# Designing an antibody against a DUF1876 protein

A glutamate lies midway along a helix of the target, a DUF1876 domain-containing protein, with more acidic residues on either side. The binder is an antibody Fv facing this helix and the neighbouring strand and loop. All structures and effects on binding here are computed, not measured, and reflect how a structure prediction model judges the interface.

Target: MQEVVPMENRWNVEVTFEEDGTRTAATARLTGPNAPDCVGHGYSRRNPHDKPEPKIGEEVATARALSNLAHELLEKAAADIEAVTHQEAHLHA

Starting design: VH: QVQLVQSGAEVKKPGASVKVSCKASGYDFDWYAINWMRQAPGQGLEWMGWIYPFSDKTTYADKFQGRVTFTLDTSISTAYMELSRLRSDDTAVYYCARDRSYTNKLDYWGQGTLVTVSS VL: DVVMTQSPLSLPVTLGQPASISCRSSQSLLNSNGYTYLHWYLQKPGQSPQLLIYLVSNRASGVPDRFSGSGSGTDFTLKISRVEAEDVGVYYCMQGLQDPYTFGQGTKLEIK

Predicted starting complex, target first:
Amino acid sequence: MQEVVPMENRWNVEVTFEEDGTRTAATARLTGPNAPDCVGHGYSRRNPHDKPEPKIGEEVATARALSNLAHELLEKAAADIEAVTHQEAHLHA
Amino acid sequence: QVQLVQSGAEVKKPGASVKVSCKASGYDFDWYAINWMRQAPGQGLEWMGWIYPFSDKTTYADKFQGRVTFTLDTSISTAYMELSRLRSDDTAVYYCARDRSYTNKLDYWGQGTLVTVSS
Amino acid sequence: DVVMTQSPLSLPVTLGQPASISCRSSQSLLNSNGYTYLHWYLQKPGQSPQLLIYLVSNRASGVPDRFSGSGSGTDFTLKISRVEAEDVGVYYCMQGLQDPYTFGQGTKLEIK
């Protein structure tokens, strides 16, 4: 009996963080079978006089990274459409 | 209609700074990087870097690192390029252009700004 | 930095005849996403550059079908099947794969 391969096409988004003392940087990376090679970046600045609230910085940076990833996907889809139709395409979320 | 309109020509002395503006209209300013290029008289195009309004992230070509600064005023959809410690070989037409995300094509260009650096 | 080398640098052409411009990159412009990041721009006399061809072979909106692009990896060609007077200007290839974006030296097309 061979291993059954899943029939569904599933993609995952992994968000990772980097701190540089003044801001939180989030990277949202799309992975999975046949997933486009798209990455979104989001940042949250921290005023040095503010209380350290790392969770808030990560929440804001993540939202921005996911928003940027969505834009990158729409631009990829537009490029694919243009290659077929030869007409300028603009897609909106 | 997408349009990038640049500030007028400048004449500067060596050692001075210049600040060129690039006002965008006809699209959502936040979602497309603005690239800066220059072209010395009779010469080819040279990329200086880009700024991405969504993130305020910048990239500068190494040649200009330390002398060029890109800034934004998003309330008026305007990008700025400031080049400092000017020399005579900075004489060029300076262009802004919109970077289409994912393909990295420069699909719309400003009209150019002549900066002349002479004693 | 990726070096972009164009040839010829000067291209006199008789009206109605074909023209061909070569662009060579110092390294492959193929991205892992399957696209090749080579673009062509035309700068007509006294004008800003304008996008002509992107991702090797895609014509920008409004560009006549007498313009075509081809190539792969490091070797690219722009062809004009029948040169018209409005085609006069300087043609630049550009790589958009990695920072810094770099241009070829330009090919000046003129009518002889």

Numbering is sequential along each chain. Binder residues are marked VH or VL; unmarked residues belong to the target. Each trial makes replacements in the incumbent, the best design so far.

## Trial 1

VH Phe54 rests against Arg64 and Asn68, while VL Ser57 has no steady contact. What does VH F54L + VL S57R do?

Prediction: The pair comes out ahead in silico and becomes the incumbent. VH Leu54 meets His41 and Asn68, and VL Arg57 reaches His86. Either the smaller hydrophobic side chain or the added loop contact could be responsible.

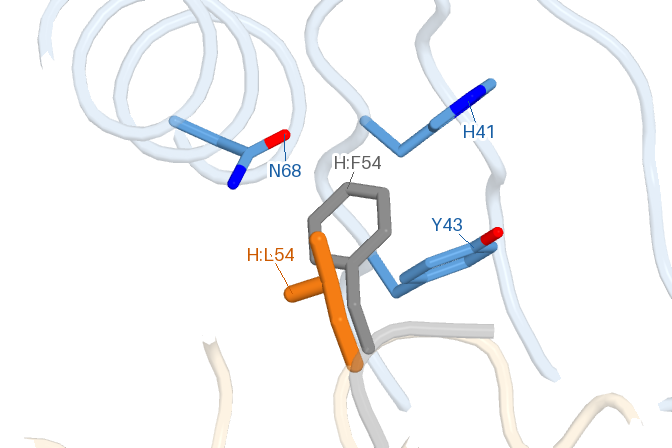
VH F54L, with the old side chain gray, the new one orange, and target His41, Tyr43 and Asn68 blue. Only one of the repeated predictions is pictured each time, with dashes for its possible hydrogen bonds; a bond that most other predictions lack is treated as absent in the text.

## Trial 2

VH Ser101 hydrogen-bonds to Glu72, and VH Thr103 grazes Ala79 and Glu82. How does VH S101P + T103N fare?

Prediction: Modelled binding is far weaker, with no reliable pose. Proline removes a hydroxyl and may distort the loop, though neither replacement is tested alone.

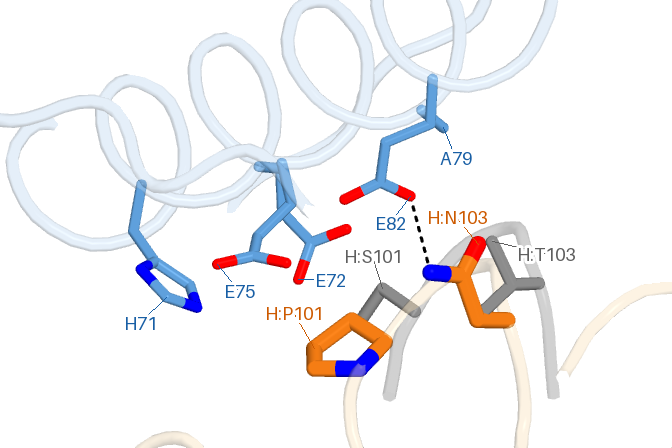
VH S101P + T103N near Glu72, Ala79 and Glu82.

## Trial 3

The backbone of VL Ser61 hydrogen-bonds to Glu88. Does VL S61K matter?

Prediction: Computed binding is about the same, and the incumbent stays. The bond survives, presumably because it needs no particular side chain.

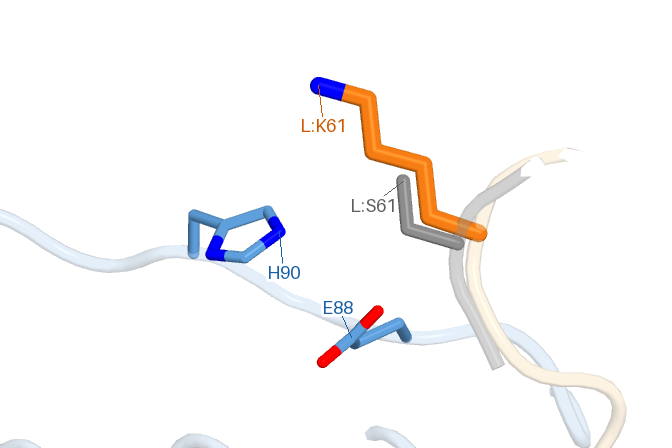
VL S61K beside Glu88 and His90.

## Trial 4

VH Trp31 covers Ser67, Asn68 and His71, and VH Arg100 forms salt bridges with Glu75 and Glu88. VH Ser101 bonds to Glu72, while VH Tyr102 lies across Glu72, Glu75 and Lys76. What follows from VH W31A + R100L + S101G + Y102R?

Prediction: The variant badly underperforms in silico and cannot be placed confidently. Losing two aromatic rings and a positive charge probably strips away too much helix contact.

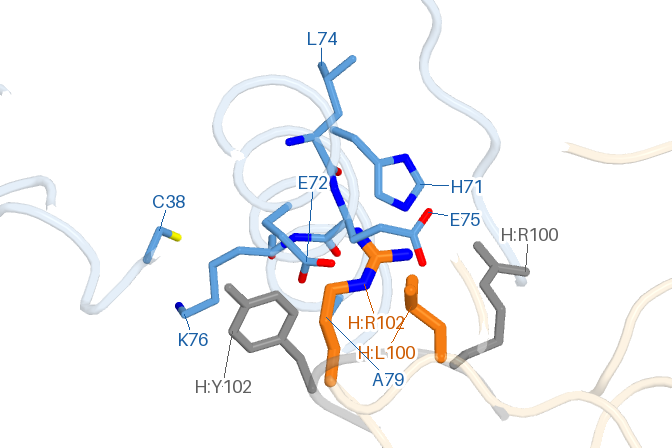
VH R100L + Y102R near Glu72, Glu75 and Lys76.

## Trial 5

VH Tyr102 lies on the helix, and VH Lys105 pairs with Glu88. What about VH Y102F + K105F?

Prediction: Expected binding is far weaker, and the pose is uncertain. The lost hydroxyl, the lost charge or the new bulk could each contribute.

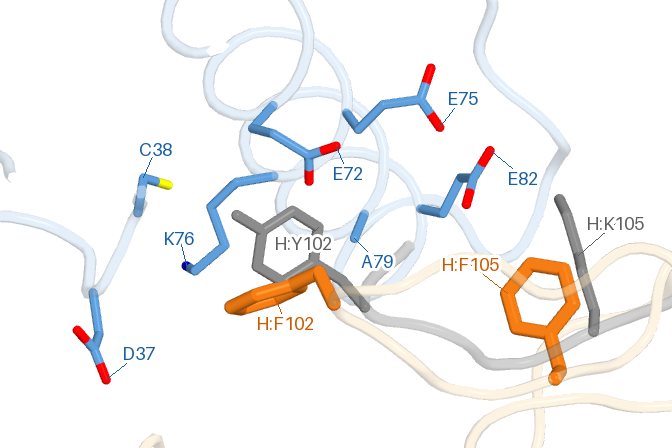
VH Y102F + K105F near Glu72, Lys76 and Glu82.

## Trial 6

VH Arg100 pairs with Glu75 and Glu88; VL Asn58 hydrogen-bonds to His86. How does VH R100S + VL N58D compare?

Prediction: It falls far behind in silico, without a trustworthy pose. Both replacements make the binder more negative, which likely suits this acidic surface poorly.

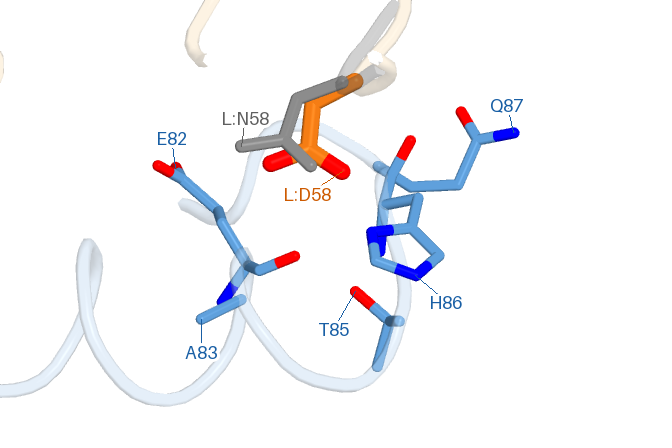
VL N58D near Glu82, His86 and Gln87.

## Trial 7

VH Ser55 touches Tyr43 and makes a backbone hydrogen bond to Arg23; VH Ser101 bonds to Glu72. What happens with VH S55D + S101E?

Prediction: The pair is predicted to impair binding severely, leaving no dependable pose. Repulsion between VH Glu101 and target Glu72 is one plausible cause.

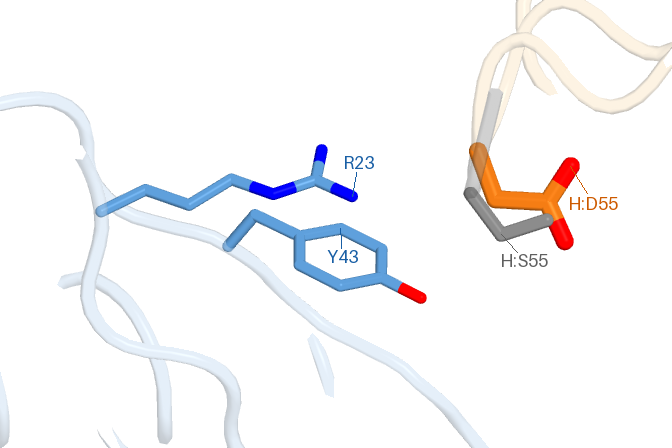
VH S55D beside Arg23 and Tyr43.

## Trial 8

VH Tyr32 leans on His71, and VH Arg100 bridges to Glu75 and Glu88. Where does VH Y32G + R100N land?

Prediction: It lands far behind in silico, its placement unresolved. Lost ring packing, lost salt bridges or both may explain this.

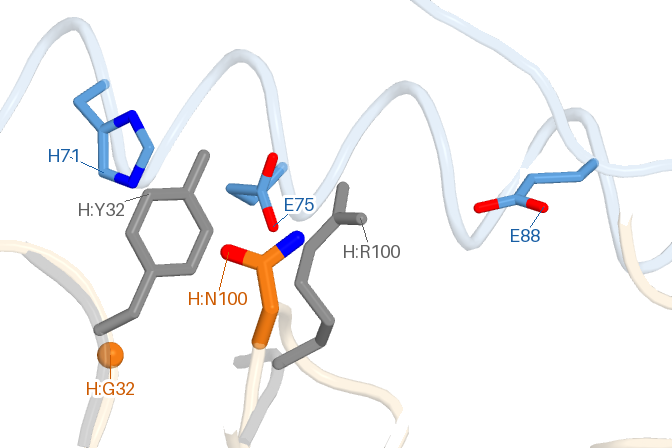
VH Y32G + R100N near His71, Glu75 and Glu88.

## Trial 9

VH Trp31 spans Ser67, Asn68 and His71, all polar. What does VH W31N do alone?

Prediction: Modelled binding is far weaker, and no convincing pose emerges. The broad indole ring apparently supplies packing that a small amide cannot, even against polar residues.

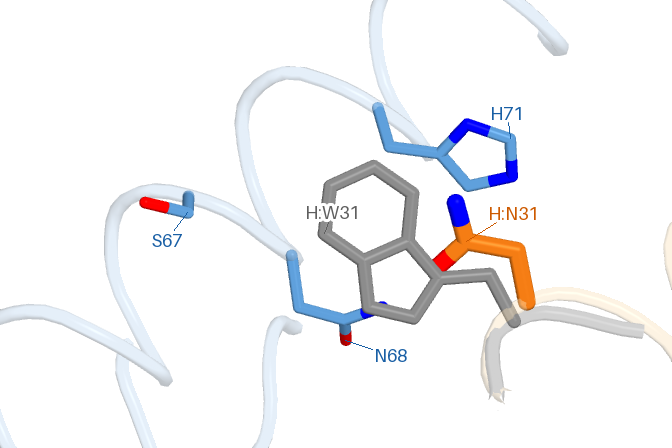
VH W31N beside Ser67, Asn68 and His71.

## Trial 10

VL Asn58 both touches and hydrogen-bonds to His86. How does VL N58V fare?

Prediction: It is predicted to improve binding and is carried forward. Valine nestles against Glu82, His86 and Gln87, and VH Tyr102 gains a hydrogen bond to Glu72. Wider packing seems worth more here than the amide's bond.

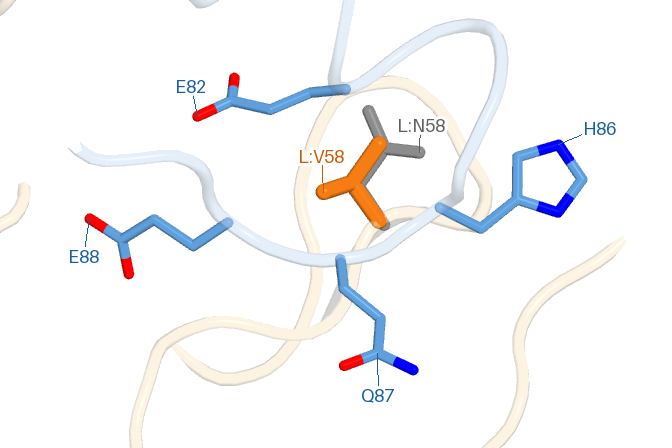
VL N58V among Glu82, His86, Gln87 and Glu88.

## Trial 11

VH Trp31 and VH Tyr102 lie along the helix. VL Tyr35 contacts Ala79 and Asp80, and VL Ser61 bonds to Glu88 and His90. What comes of VH W31M + Y102T with VL Y35P + S61R?

Prediction: The design greatly underperforms in silico, with no credible pose. Removing three aromatic side chains probably costs too much packing, although their shares cannot be separated.

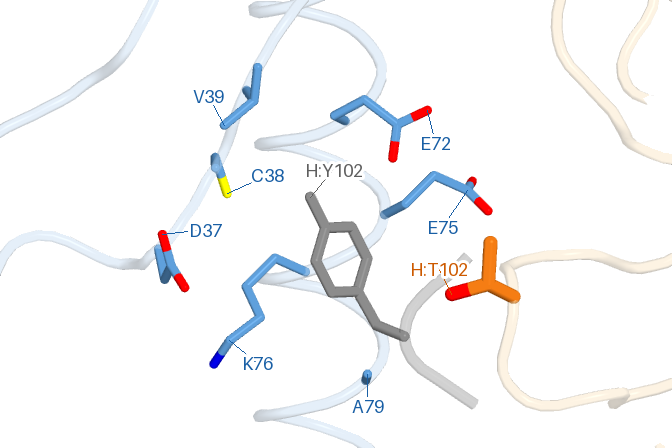
VH Y102T near Glu72, Glu75 and Lys76.

## Trial 12

VH Ser55 touches Tyr43, and VH Asp99 has no steady contact. VH Ser101 bonds to Glu72, and VL Ser61 to Glu88 and His90. What about VH S55N + D99Q + S101K with VL S61K?

Prediction: Computed binding is stronger, and all four replacements are kept. VH Lys101 forms a salt bridge with Glu72, while VH Asn55 only brushes Tyr43. The bridge and a more positive net charge plausibly help, but no single replacement can take the credit.

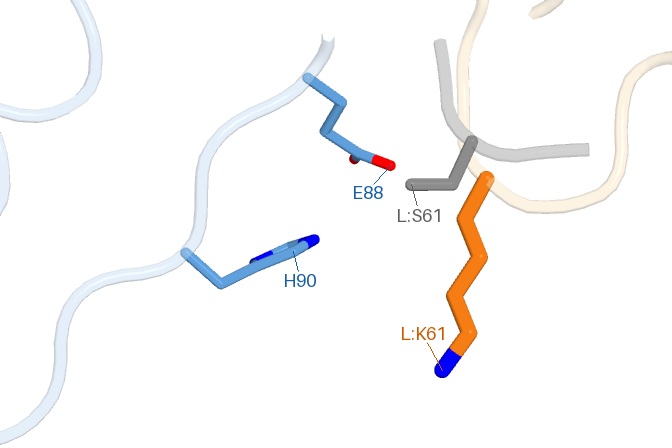
VL S61K near Glu88 and His90.

## Trial 13

VH Tyr102 now contacts Cys38, Glu72, Glu75 and Lys76, hydrogen-bonding to Glu72. What does VH Y102E do?

Prediction: Expected binding is weaker. The glutamate forms a salt bridge with Lys76 but gives up the ring's other contacts, and VH Lys101 loses its bridge to Glu72. One new ion pair apparently cannot repay these losses.

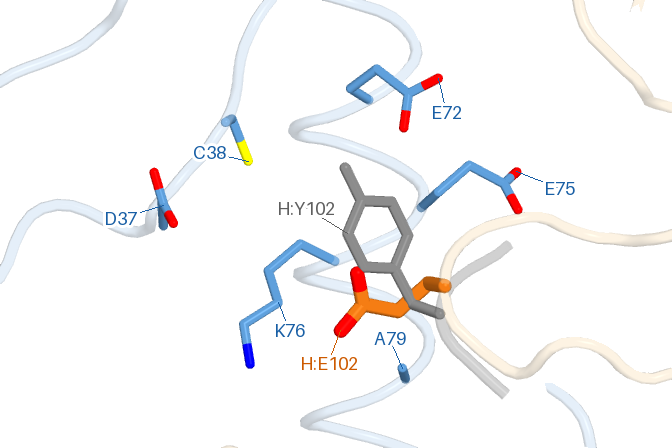
VH Y102E near Cys38, Glu72, Glu75 and Lys76.

## Trial 14

VL Tyr35 rests on Ala79, Asp80 and Ala83 and hydrogen-bonds to Asp80. How does VL Y35V compare?

Prediction: It comes out about level in silico, so the tyrosine stays. Valine merely skims Ala83, and the contacts do not explain why so little changes.

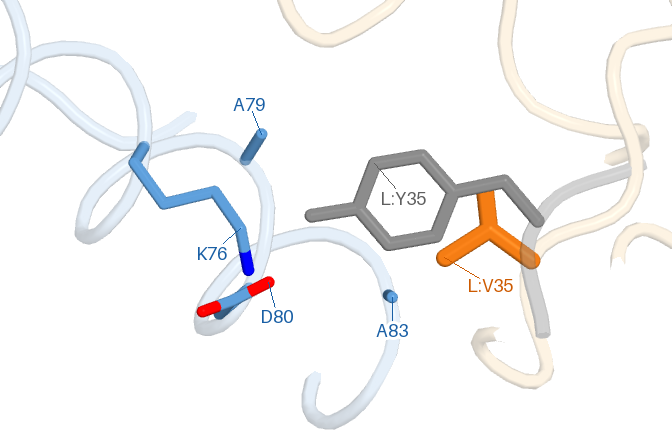
VL Y35V beside Ala79, Asp80 and Ala83.

## Trial 15

VH Tyr52 grazes Glu72, and VH Lys105 grazes Glu82 and Glu88. What follows from VH Y52R + K105R?

Prediction: Modelled binding is essentially unchanged, and the incumbent stays. VH Arg52 finds no steady partner and VH Arg105 only brushes Glu82, so both seem peripheral.

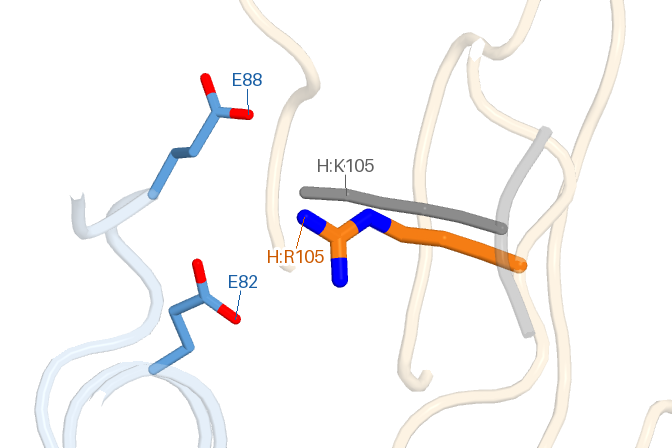
VH K105R near Glu82 and Glu88.

## Trial 16

VH Tyr102 and VL Tyr35 lie on the helix, bonding to Glu72 and Asp80 respectively. VL Ala60 skims Glu88, to which the VL Lys61 backbone bonds. How does VH Y102S with VL Y35A + A60N + K61Y fare?

Prediction: It comes out far behind in silico, and the pose shifts. VH Ser102 hardly reaches Glu75, and VL Ala35 has no steady contact. New packing of VL Tyr61 against Glu88 and His90 seems unable to offset the lost helix contacts.

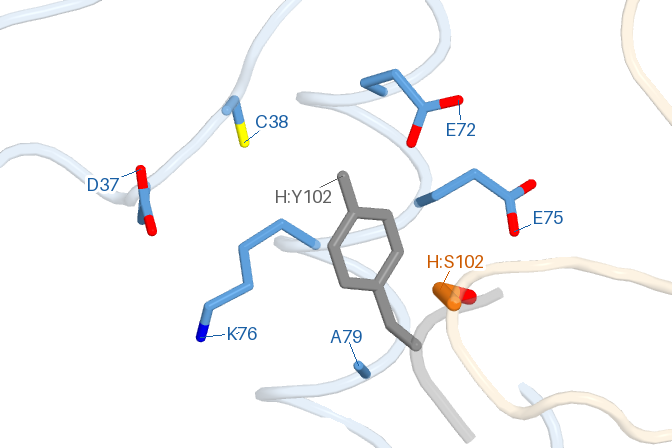
VH Y102S near Glu72, Glu75 and Lys76.

## Trial 17

VH Lys105 lightly touches Glu82 and Glu88; VL Val56 has no steady contact. What does VH K105R + VL V56A do?

Prediction: The pair outperforms the incumbent in silico and replaces it. VH Arg105 just grazes Glu82 and VL Ala56 has no steady partner, so their own contacts do not explain the gain. The effect may be indirect: VH Lys101 now also presses against Glu72, and VL Tyr35 hydrogen-bonds to Lys76.

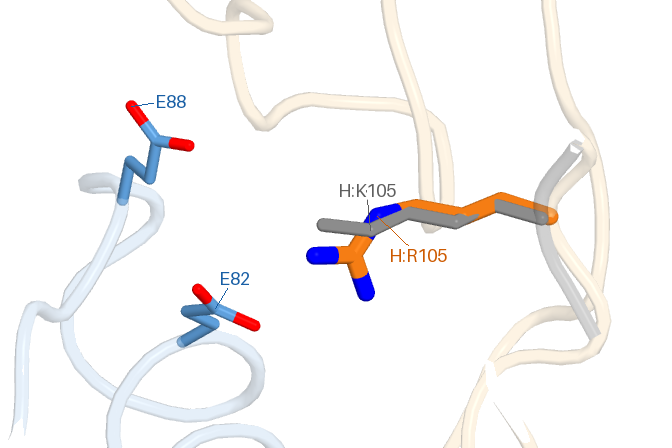
VH K105R beside Glu82 and Glu88.

## Trial 18

VH Arg100 forms a salt bridge with Glu75. What happens with VH R100H?

Prediction: The replacement is predicted to impair binding. Histidine makes a hydrogen bond to Glu75 instead; being shorter and mostly uncharged, it probably holds the carboxylate less well.

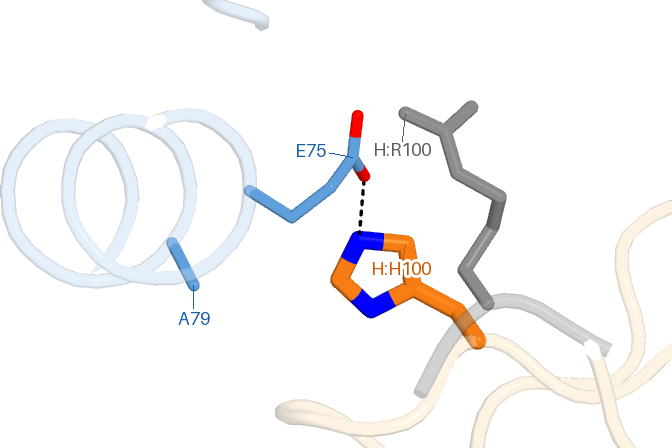
VH R100H beside Glu75 and Ala79.

## What this target wants from a binder

The best design is the incumbent from trial 17, carrying VH F54L + S55N + D99Q + S101K + K105R and VL V56A + S57R + N58V + S61K. Its predicted binding is far stronger than the starting design's, and its interface is modelled with confidence.

Final design: VH: QVQLVQSGAEVKKPGASVKVSCKASGYDFDWYAINWMRQAPGQGLEWMGWIYPLNDKTTYADKFQGRVTFTLDTSISTAYMELSRLRSDDTAVYYCARQRKYTNRLDYWGQGTLVTVSS VL: DVVMTQSPLSLPVTLGQPASISCRSSQSLLNSNGYTYLHWYLQKPGQSPQLLIYLARVRAKGVPDRFSGSGSGTDFTLKISRVEAEDVGVYYCMQGLQDPYTFGQGTKLEIK

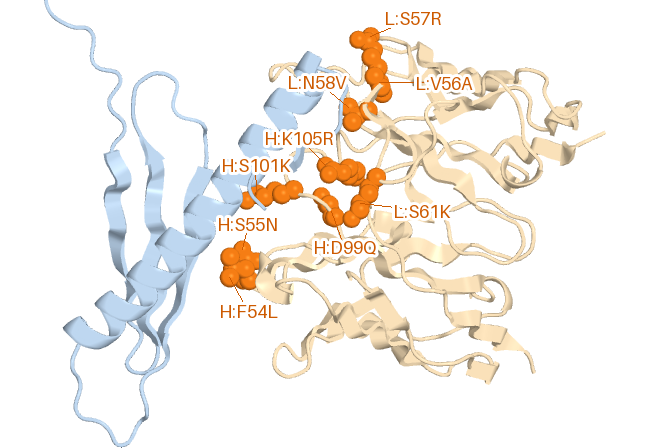
The final complex, with the target pale blue, the binder pale orange and side chains that differ from the start as orange spheres.

Along the helix, the predictions favor large aromatics alongside long, positive side chains. Single replacements support VH Trp31 over Ser67, Asn68 and His71, VH Arg100 paired with Glu75, and VH Tyr102 across Glu72, Glu75 and Lys76. Where the helix gives way to the loop around His86, they favor compact, nonpolar VL Val58 over asparagine.

VH Lys101 at Glu72, VH Leu54 against His41 and Tyr43, and VL Arg57 on His86 also belong to favored designs, though each arrives with other replacements. There is some latitude at VL position 35, where valine does about as well as tyrosine, and at VL position 61, which holds Glu88 through its backbone.

The predictions argue against shrinking VH Trp31, giving up the charge of VH Arg100, or trading VH Tyr102 for an acidic residue. With less certainty, since the evidence comes from combined replacements, they also discourage proline or glutamate at VH position 101, small side chains at VH position 102, and added negative charge elsewhere along this acidic face.